# Reading an antibody interface on a CopY family regulator

An arginine on a strand, the first of three in a row, marks this site on a CopY family transcriptional regulator from Actinomycetota. The site also takes in a helix face and nearby loops, and the binder is an antibody Fv.

Target sequence: MGWMEAERRGRGDLKQQVLTLLLASDVPMTPAEVRDAIDADLAYTTVMTVLNRLSGQGLVARRRSGRAYAYTAVVDRAEVTARQMQRLLATGEDRVAVLRQFLGVLSDDDERALIELIGRIDEDDTR

Starting design: VH: EVQLVQSGAEVKKPGSSVKVSCKASGYTFTDYEMHWVRQAPGQGLEWIGEINTEYDFTNYNQKFKDRATLTVDKSTSTAYMELSSLRSEDTAVYYCARPTDGDDDSDAFLIWGQGTLVTVSS VL: DIQMTQSPSSVSASVGDRVTITCKASQGIYNYLAWYQQKPGKSPKLLIYAANKLASGVPSRFSDSGSGTDFTLTISSLQPEDFATYFCQQEFLFPFTFGGGTKVEIK

Co-folded model of the target and the binder:
Amino acid sequence: MGWMEAERRGRGDLKQQVLTLLLASDVPMTPAEVRDAIDADLAYTTVMTVLNRLSGQGLVARRRSGRAYAYTAVVDRAEVTARQMQRLLATGEDRVAVLRQFLGVLSDDDERALIELIGRIDEDDTR
Amino acid sequence: EVQLVQSGAEVKKPGSSVKVSCKASGYTFTDYEMHWVRQAPGQGLEWIGEINTEYDFTNYNQKFKDRATLTVDKSTSTAYMELSSLRSEDTAVYYCARPTDGDDDSDAFLIWGQGTLVTVSS
Amino acid sequence: DIQMTQSPSSVSASVGDRVTITCKASQGIYNYLAWYQQKPGKSPKLLIYAANKLASGVPSRFSDSGSGTDFTLTISSLQPEDFATYFCQQEFLFPFTFGGGTKVEIK
């Protein structure tokens, strides 16, 4: 659902939108192409700032394409999502309470998968 | 002819700062990033960072992030690298370098300055 | 950071020999690889970029093969002017990193 994004448009969400767009793309994208795909009214320099931050964080790679760079996401989608979940958890004041609520909103399928994963991690410890 | 000409050698004391200049000629300065790379005597190459010469965005090697400052002066087509809190291990040749032309699908460094020796000693 | 492991650290060879230098990245870097030649007291000179493209003016005796993590620079017939140290460099992710270098010496 897009409820959180509809409510909080523009607040640091651009970085996540750009990364999600690049993860979905089969080809590298220039800042102009990224801007046009997200919101053509964005300033070019705003999109470049976000792409520069993503590059500095090692989340995107770039290749020269004419006078501009074209960017690709270089991390797994699941890893990106997991990092965002951890950041949300880390900014919470009561992490255990947040985890309890998170467990309460899981779908039945996701709950079953999580229980199975926790069981494997306890037995194997292969991280 | 495309050239990067750097400022002359420097001898510095520990704890001081150095600012190396790199003047570009023969091409449109704002079309290419400027990179900085150093090489300690008898050692390999180490990337310090880059600066976007049109918009001033920077990327630093984390090793230098607290001490290196990259700037440009578009009116003189000159890039600068300042390194503060110098230590003896900062003794190295410092290079500026410009990437290949835009149609080459690469950031590889085609044009290099002649290098600036910075010696840090008591 | 992506570590670039270069081998050998030095090689002694005769004019006319085939010389190979290997470079291994600690993770996949696709074709984001460049090779440089550096002579004593001089700036590095770009030889090969994008893992297989010769820079302008570089003799055809220089070539690269590989992709992903394993790359090889080949000098098909060593010439006296090829005495130098050779570095690989990844340009995939910041910070850009270089191999430790391979010094090519005449026997």

Every structure and binding effect here is computed, not measured. Binder residues are labelled heavy or light and numbered sequentially along each chain, not by an antibody scheme. Each mutant is made from, and compared with, the best design so far.

## The helix face and neighboring strand

Problem: Heavy N59S shortens a CDR-H2 asparagine that hydrogen-bonds to target N52 on the helix. Would dropping this mutant mean missing a better binder?

Solution: No, predicted binding falls sharply, and no reliable pose emerges. Serine may be too short to keep the hydrogen bond.

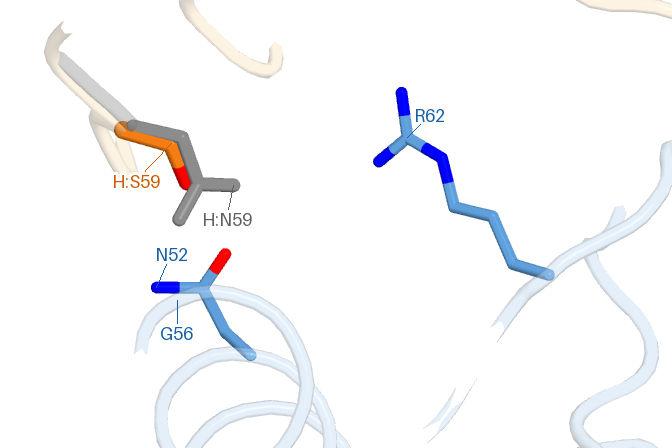
Heavy N59S is overlaid on the earlier pose near target N52, G56 and R62, with the old side chain gray, the new one orange and target residues blue. Dashes in these pictures mark polar contacts in a single prediction; a bond that most other predictions lack is treated as absent in the text.

Problem: Light L93H replaces a CDR-L3 leucine resting against target G58, A61 and V74. Is it better, worse or a tie?

Solution: Far worse, by prediction, with no dependable pose. These small, nonpolar target residues probably suit leucine better than a polar ring.

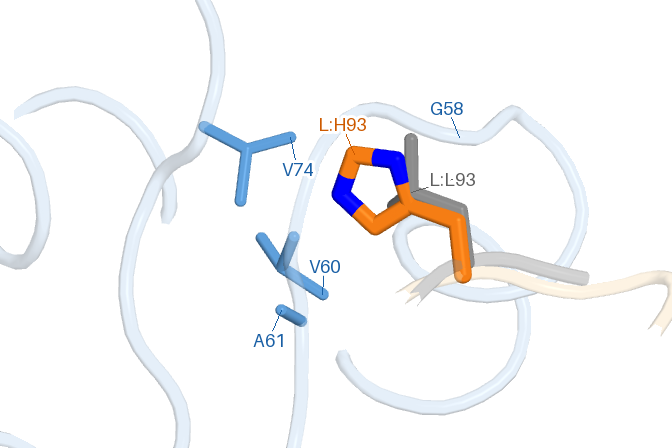
Light L93H is overlaid on the earlier pose beside target G58, A61 and V74.

Problem: Light Y32L removes a CDR-L1 ring that lies against target R63. Can I order it without worrying about losing binding?

Solution: No, binding is expected to drop steeply. The pose is uncertain, but a flat ring may support arginine in a way that branched leucine cannot.

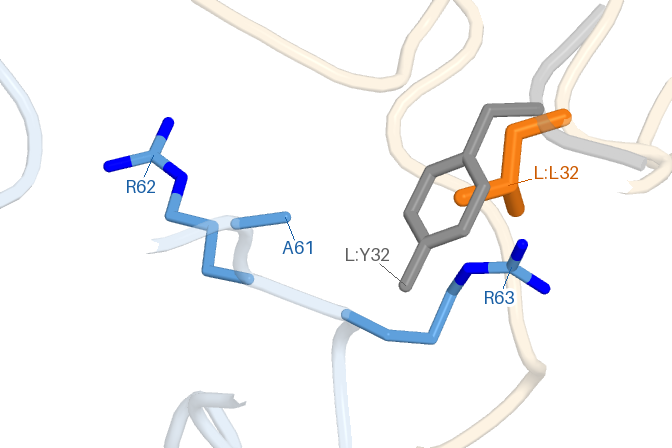
Light Y32L is overlaid on the earlier pose beside target A61, R62 and R63.

Problem: Heavy F57L replaces a CDR-H2 phenylalanine touching target M48. If I leave it off the panel, do I miss a better binder?

Solution: Yes, it is predicted to bind better and is carried forward. Leucine keeps target M48 and adds T49 and N52, suggesting that a smaller, branched side chain fits the helix more closely.

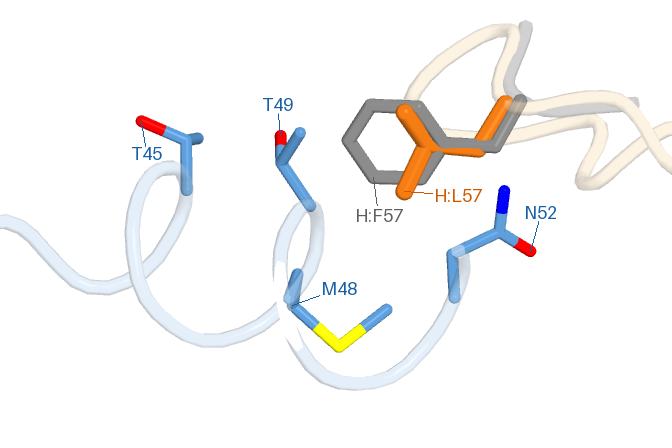
Heavy F57L is shown with target T45, M48, T49 and N52.

## The arginine-rich stretch and nonpolar patch

Problem: Heavy G102L adds a side chain in CDR-H3, where glycine shares a backbone hydrogen bond with target G66. Which tag fits: better, worse or tie?

Solution: Better in predicted binding, so the substitution stays. Leucine lies against target R67, probably using the hydrocarbon part of the arginine. Light L93 also gains contact with target A61, while heavy D31 loses a backbone hydrogen bond to target R64.

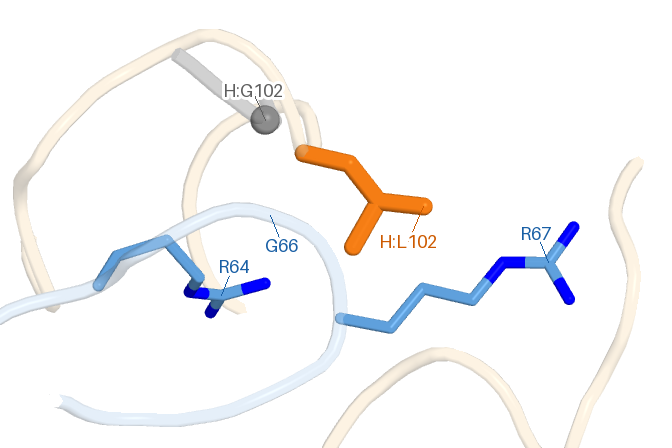
Heavy G102L is shown with target R64, G66 and R67.

Problem: Heavy T100Q lengthens a CDR-H3 threonine that only grazes target R64. Can I order it without sacrificing binding?

Solution: Yes, predicted binding holds about steady, though the substitution is not kept. Glutamine finds no consistent target contact, so little seems to be gained or lost.

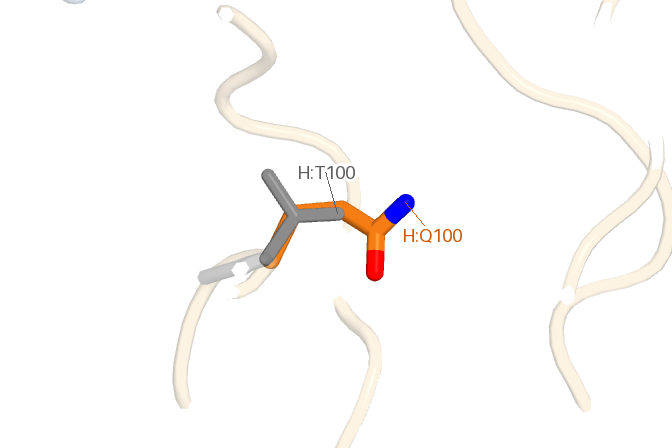
Heavy T100Q is shown with no target residue near enough to draw.

Problem: Heavy E33Y replaces a CDR-H1 glutamate that forms a salt bridge with target R64 and both touches and hydrogen-bonds to target Y69. Would skipping it mean missing a better binder?

Solution: Yes, modelled binding improves, and this becomes the best design so far. Tyrosine sits against target R62 and Y69. Heavy D105 and S106 gain backbone hydrogen bonds to target R64, and heavy D31 settles against target R67, although light L93 loses target A61. Ring packing and these neighboring bonds apparently outweigh the salt bridge.

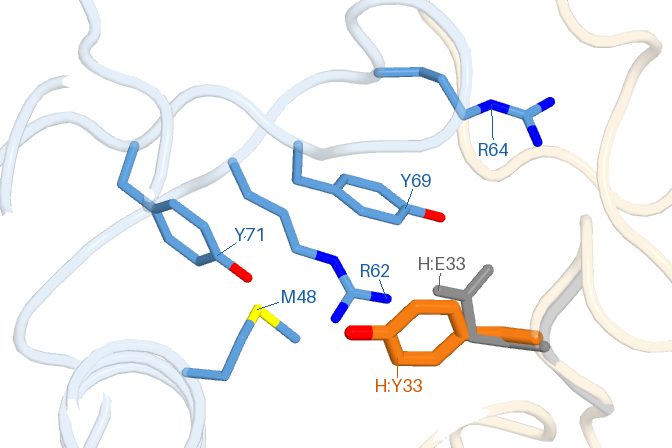
Heavy E33Y is shown with target M48, R62, R64, Y69 and Y71.

Problem: Light L93K puts a positive charge where leucine now contacts target G58 and V74. Better, worse or tie?

Solution: Much worse, the prediction says. The binder adopts a different pose, with lysine just brushing target G56. Together with the histidine mutant, this suggests that the patch needs a nonpolar partner.

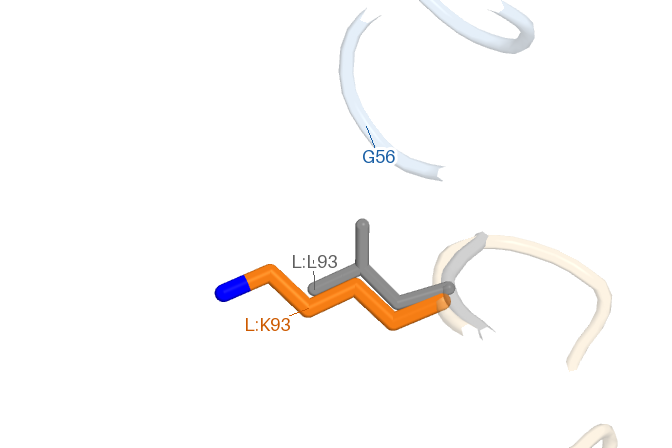
Light L93K is shown near target G56, with the old binder overlaid on the mutant's pose.

Problem: Heavy P99V replaces a CDR-H3 proline in faint contact with target R64 and Y69. Can I order it and expect binding to hold?

Solution: Yes, computed binding is about the same, and proline stays. Valine only skims target R64, and heavy D31 loses its packing against target R67. Neither side chain appears to contribute much directly.

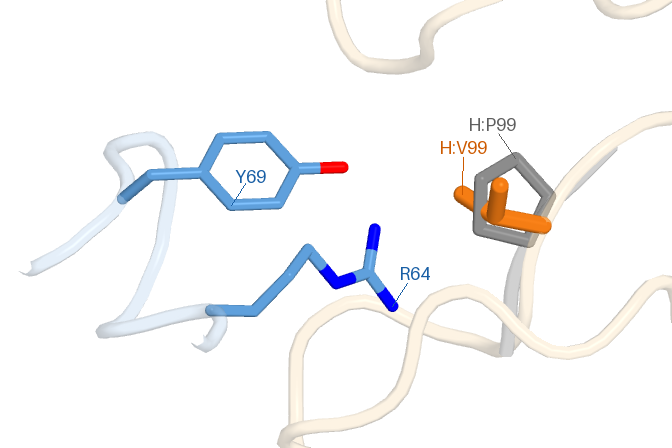
Heavy P99V is shown with target R64 and Y69.

Problem: Heavy Y32R changes a CDR-H1 tyrosine that lightly touches target R64. Would dropping it cost me a better binder?

Solution: No, predicted binding declines. The new arginine sits near target R64, and repulsion plausibly unsettles its neighbors. Target R67 loses its packing with heavy D31 and a salt bridge with heavy E54, while target R64 loses its backbone bond with heavy D105.

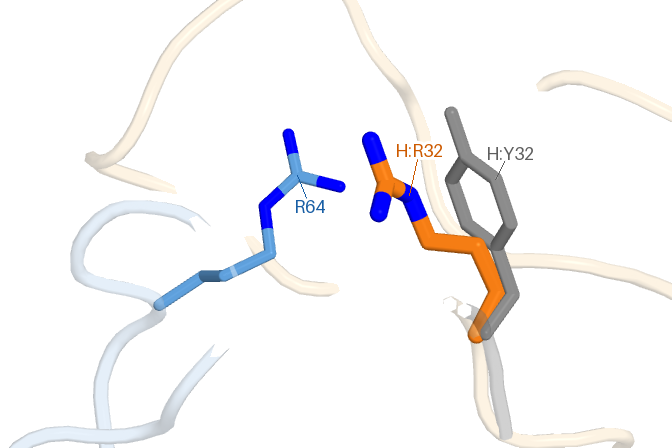
Heavy Y32R is shown with target R64.

Problem: Light F92W enlarges a CDR-L3 ring covering target A61 and V74. Does it rate better, worse or a tie?

Solution: A predicted tie, so phenylalanine remains. Tryptophan covers the same residues, and its extra bulk seems to add little. Light L93 trades target G58 for A61, and heavy D105 loses its backbone bond to target R64.

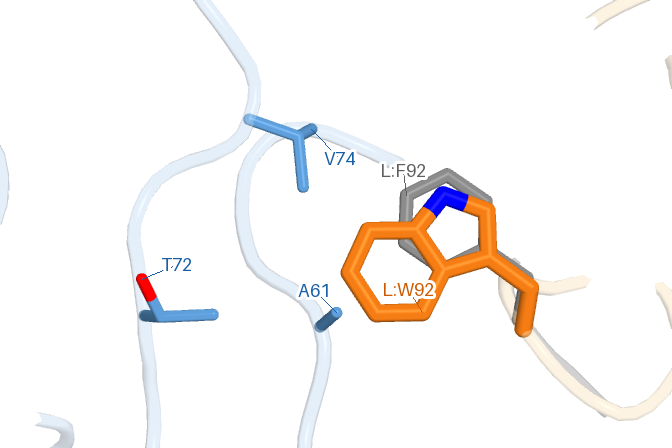
Light F92W is shown with target A61, T72 and V74.

Problem: Heavy Y33R replaces the tyrosine lying against target R62 and Y69. Can I order it without risking binding?

Solution: No, a large loss is predicted. The pose changes, leaving arginine in glancing contact with target D13, K15, Q16, Q57 and L59. The original surroundings accommodate glutamate and favor tyrosine, but their arginines probably repel another positive charge.

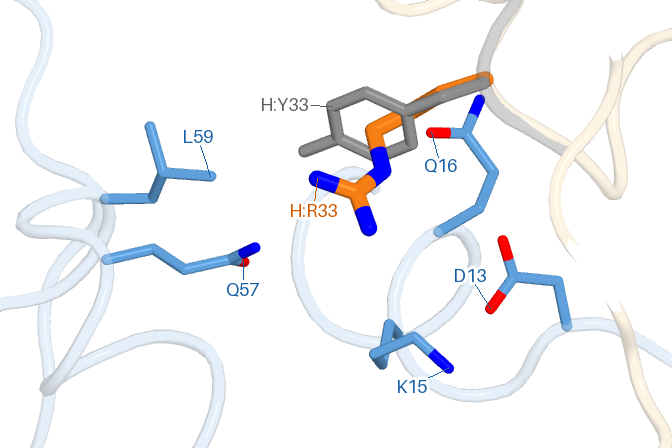
Heavy Y33R is shown near target D13, K15, Q16, Q57 and L59, with the old binder overlaid on the mutant's pose.

## Between helix and strand

Problem: Light F94R replaces a CDR-L3 phenylalanine resting on target S55 in the helix. If I cut it from the panel, am I missing a better binder?

Solution: No, modelled binding is far weaker, with no trustworthy pose to inspect. Losing the ring and adding positive charge near an arginine-rich surface may both contribute.

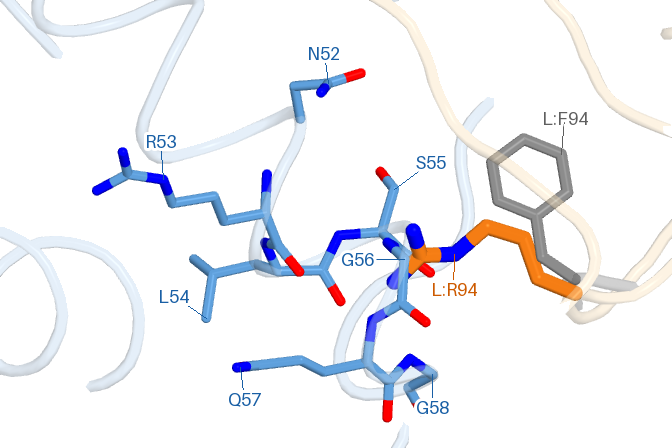
Light F94R is overlaid on the earlier pose beside target N52 through G58.

Problem: Heavy D105E lengthens a CDR-H3 aspartate whose backbone hydrogen-bonds to that of target R64. Is the tag better, worse or tie?

Solution: Tie, as computed, and aspartate is retained. Glutamate leans against target R63 in place of that bond, and light L93 regains target A61. The gains and the loss may roughly cancel.

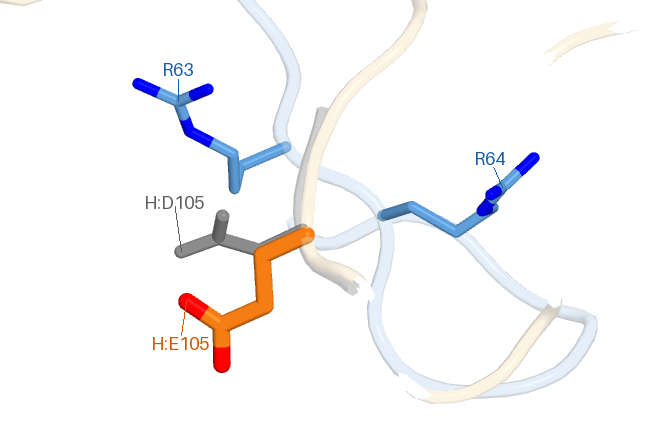
Heavy D105E is shown with target R63 and R64.

Problem: Heavy T100E replaces a threonine that now holds target R64 through backbone and side-chain hydrogen bonds. Can I order it without fear of weaker binding?

Solution: No, binding is predicted to drop. Despite its opposite charge, glutamate scarcely meets target R64. Heavy E54 loses its salt bridge to target R67, and heavy D105 its backbone bond to target R64. The longer, charged side chain may disrupt a network that is less developed in the design that tolerates glutamine.

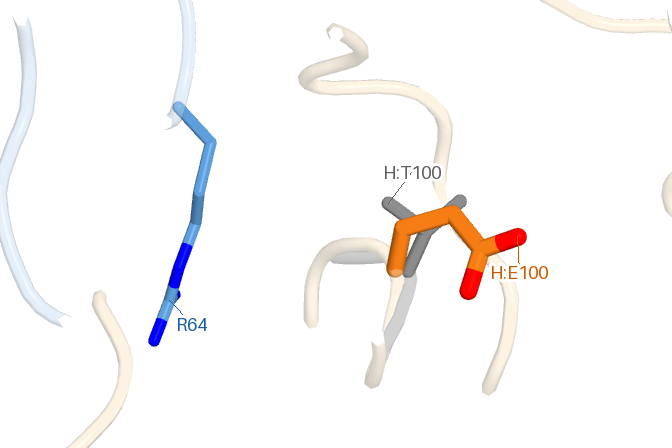
Heavy T100E is shown with target R64.

Problem: Heavy L57Y puts a ring where leucine meets target M48, T49 and N52. Would passing it over mean missing a better binder?

Solution: No, it is expected to bind less well. Tyrosine keeps target M48 and N52 and hydrogen-bonds to the backbone of T45, but gives up T49. Heavy D105 also loses its backbone bond to target R64. Both phenylalanine and tyrosine trail leucine, suggesting that shape matters more here than an added hydrogen bond.

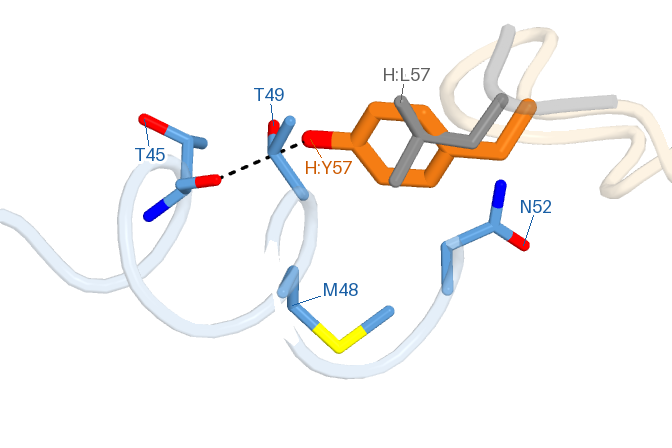
Heavy L57Y is shown with target T45, M48, T49 and N52.

## The whole interface

The best design overall carries heavy E33Y, F57L and G102L. Its predicted binding is far better than that of the starting design, and its interface is modelled with moderate confidence.

Final design: VH: EVQLVQSGAEVKKPGSSVKVSCKASGYTFTDYYMHWVRQAPGQGLEWIGEINTEYDLTNYNQKFKDRATLTVDKSTSTAYMELSSLRSEDTAVYYCARPTDLDDDSDAFLIWGQGTLVTVSS VL: DIQMTQSPSSVSASVGDRVTITCKASQGIYNYLAWYQQKPGKSPKLLIYAANKLASGVPSRFSDSGSGTDFTLTISSLQPEDFATYFCQQEFLFPFTFGGGTKVEIK

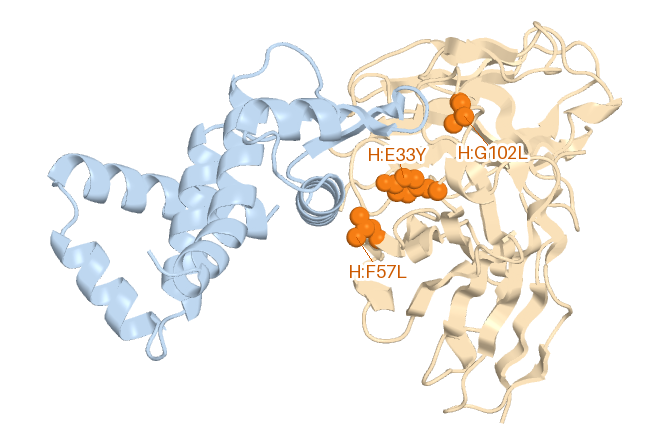
The final complex shows the target in pale blue and the binder in pale orange, with the side chains from heavy E33Y, F57L and G102L as orange spheres.

What does this target want from a binder? On the helix, the predictions favor a compact, branched leucine at heavy 57, an asparagine at heavy 59 to bond with target N52, and phenylalanine at light 94 against target S55. On the patch formed by target G58, A61 and V74, they favor leucine at light 93 and accept either phenylalanine or tryptophan at light 92.

Along the arginine-rich stretch, the predictions favor packing as well as charge pairing: tyrosines at heavy 33 and light 32, and leucine at heavy 102. Threonine at heavy 100 and the CDR-H3 backbone hold target R64. Heavy E50 and D107 pair with target R62, and heavy D31 and E54 with target R67, though no mutant tests these acids directly.

The predictions argue against positive charge at heavy 32, heavy 33 or light 94, polar residues at light 93, and aromatic rings at heavy 57. Nor do they reward an acid simply for being near an arginine: at heavy 33 and 100, a well-fitting neutral side chain fares better than glutamate.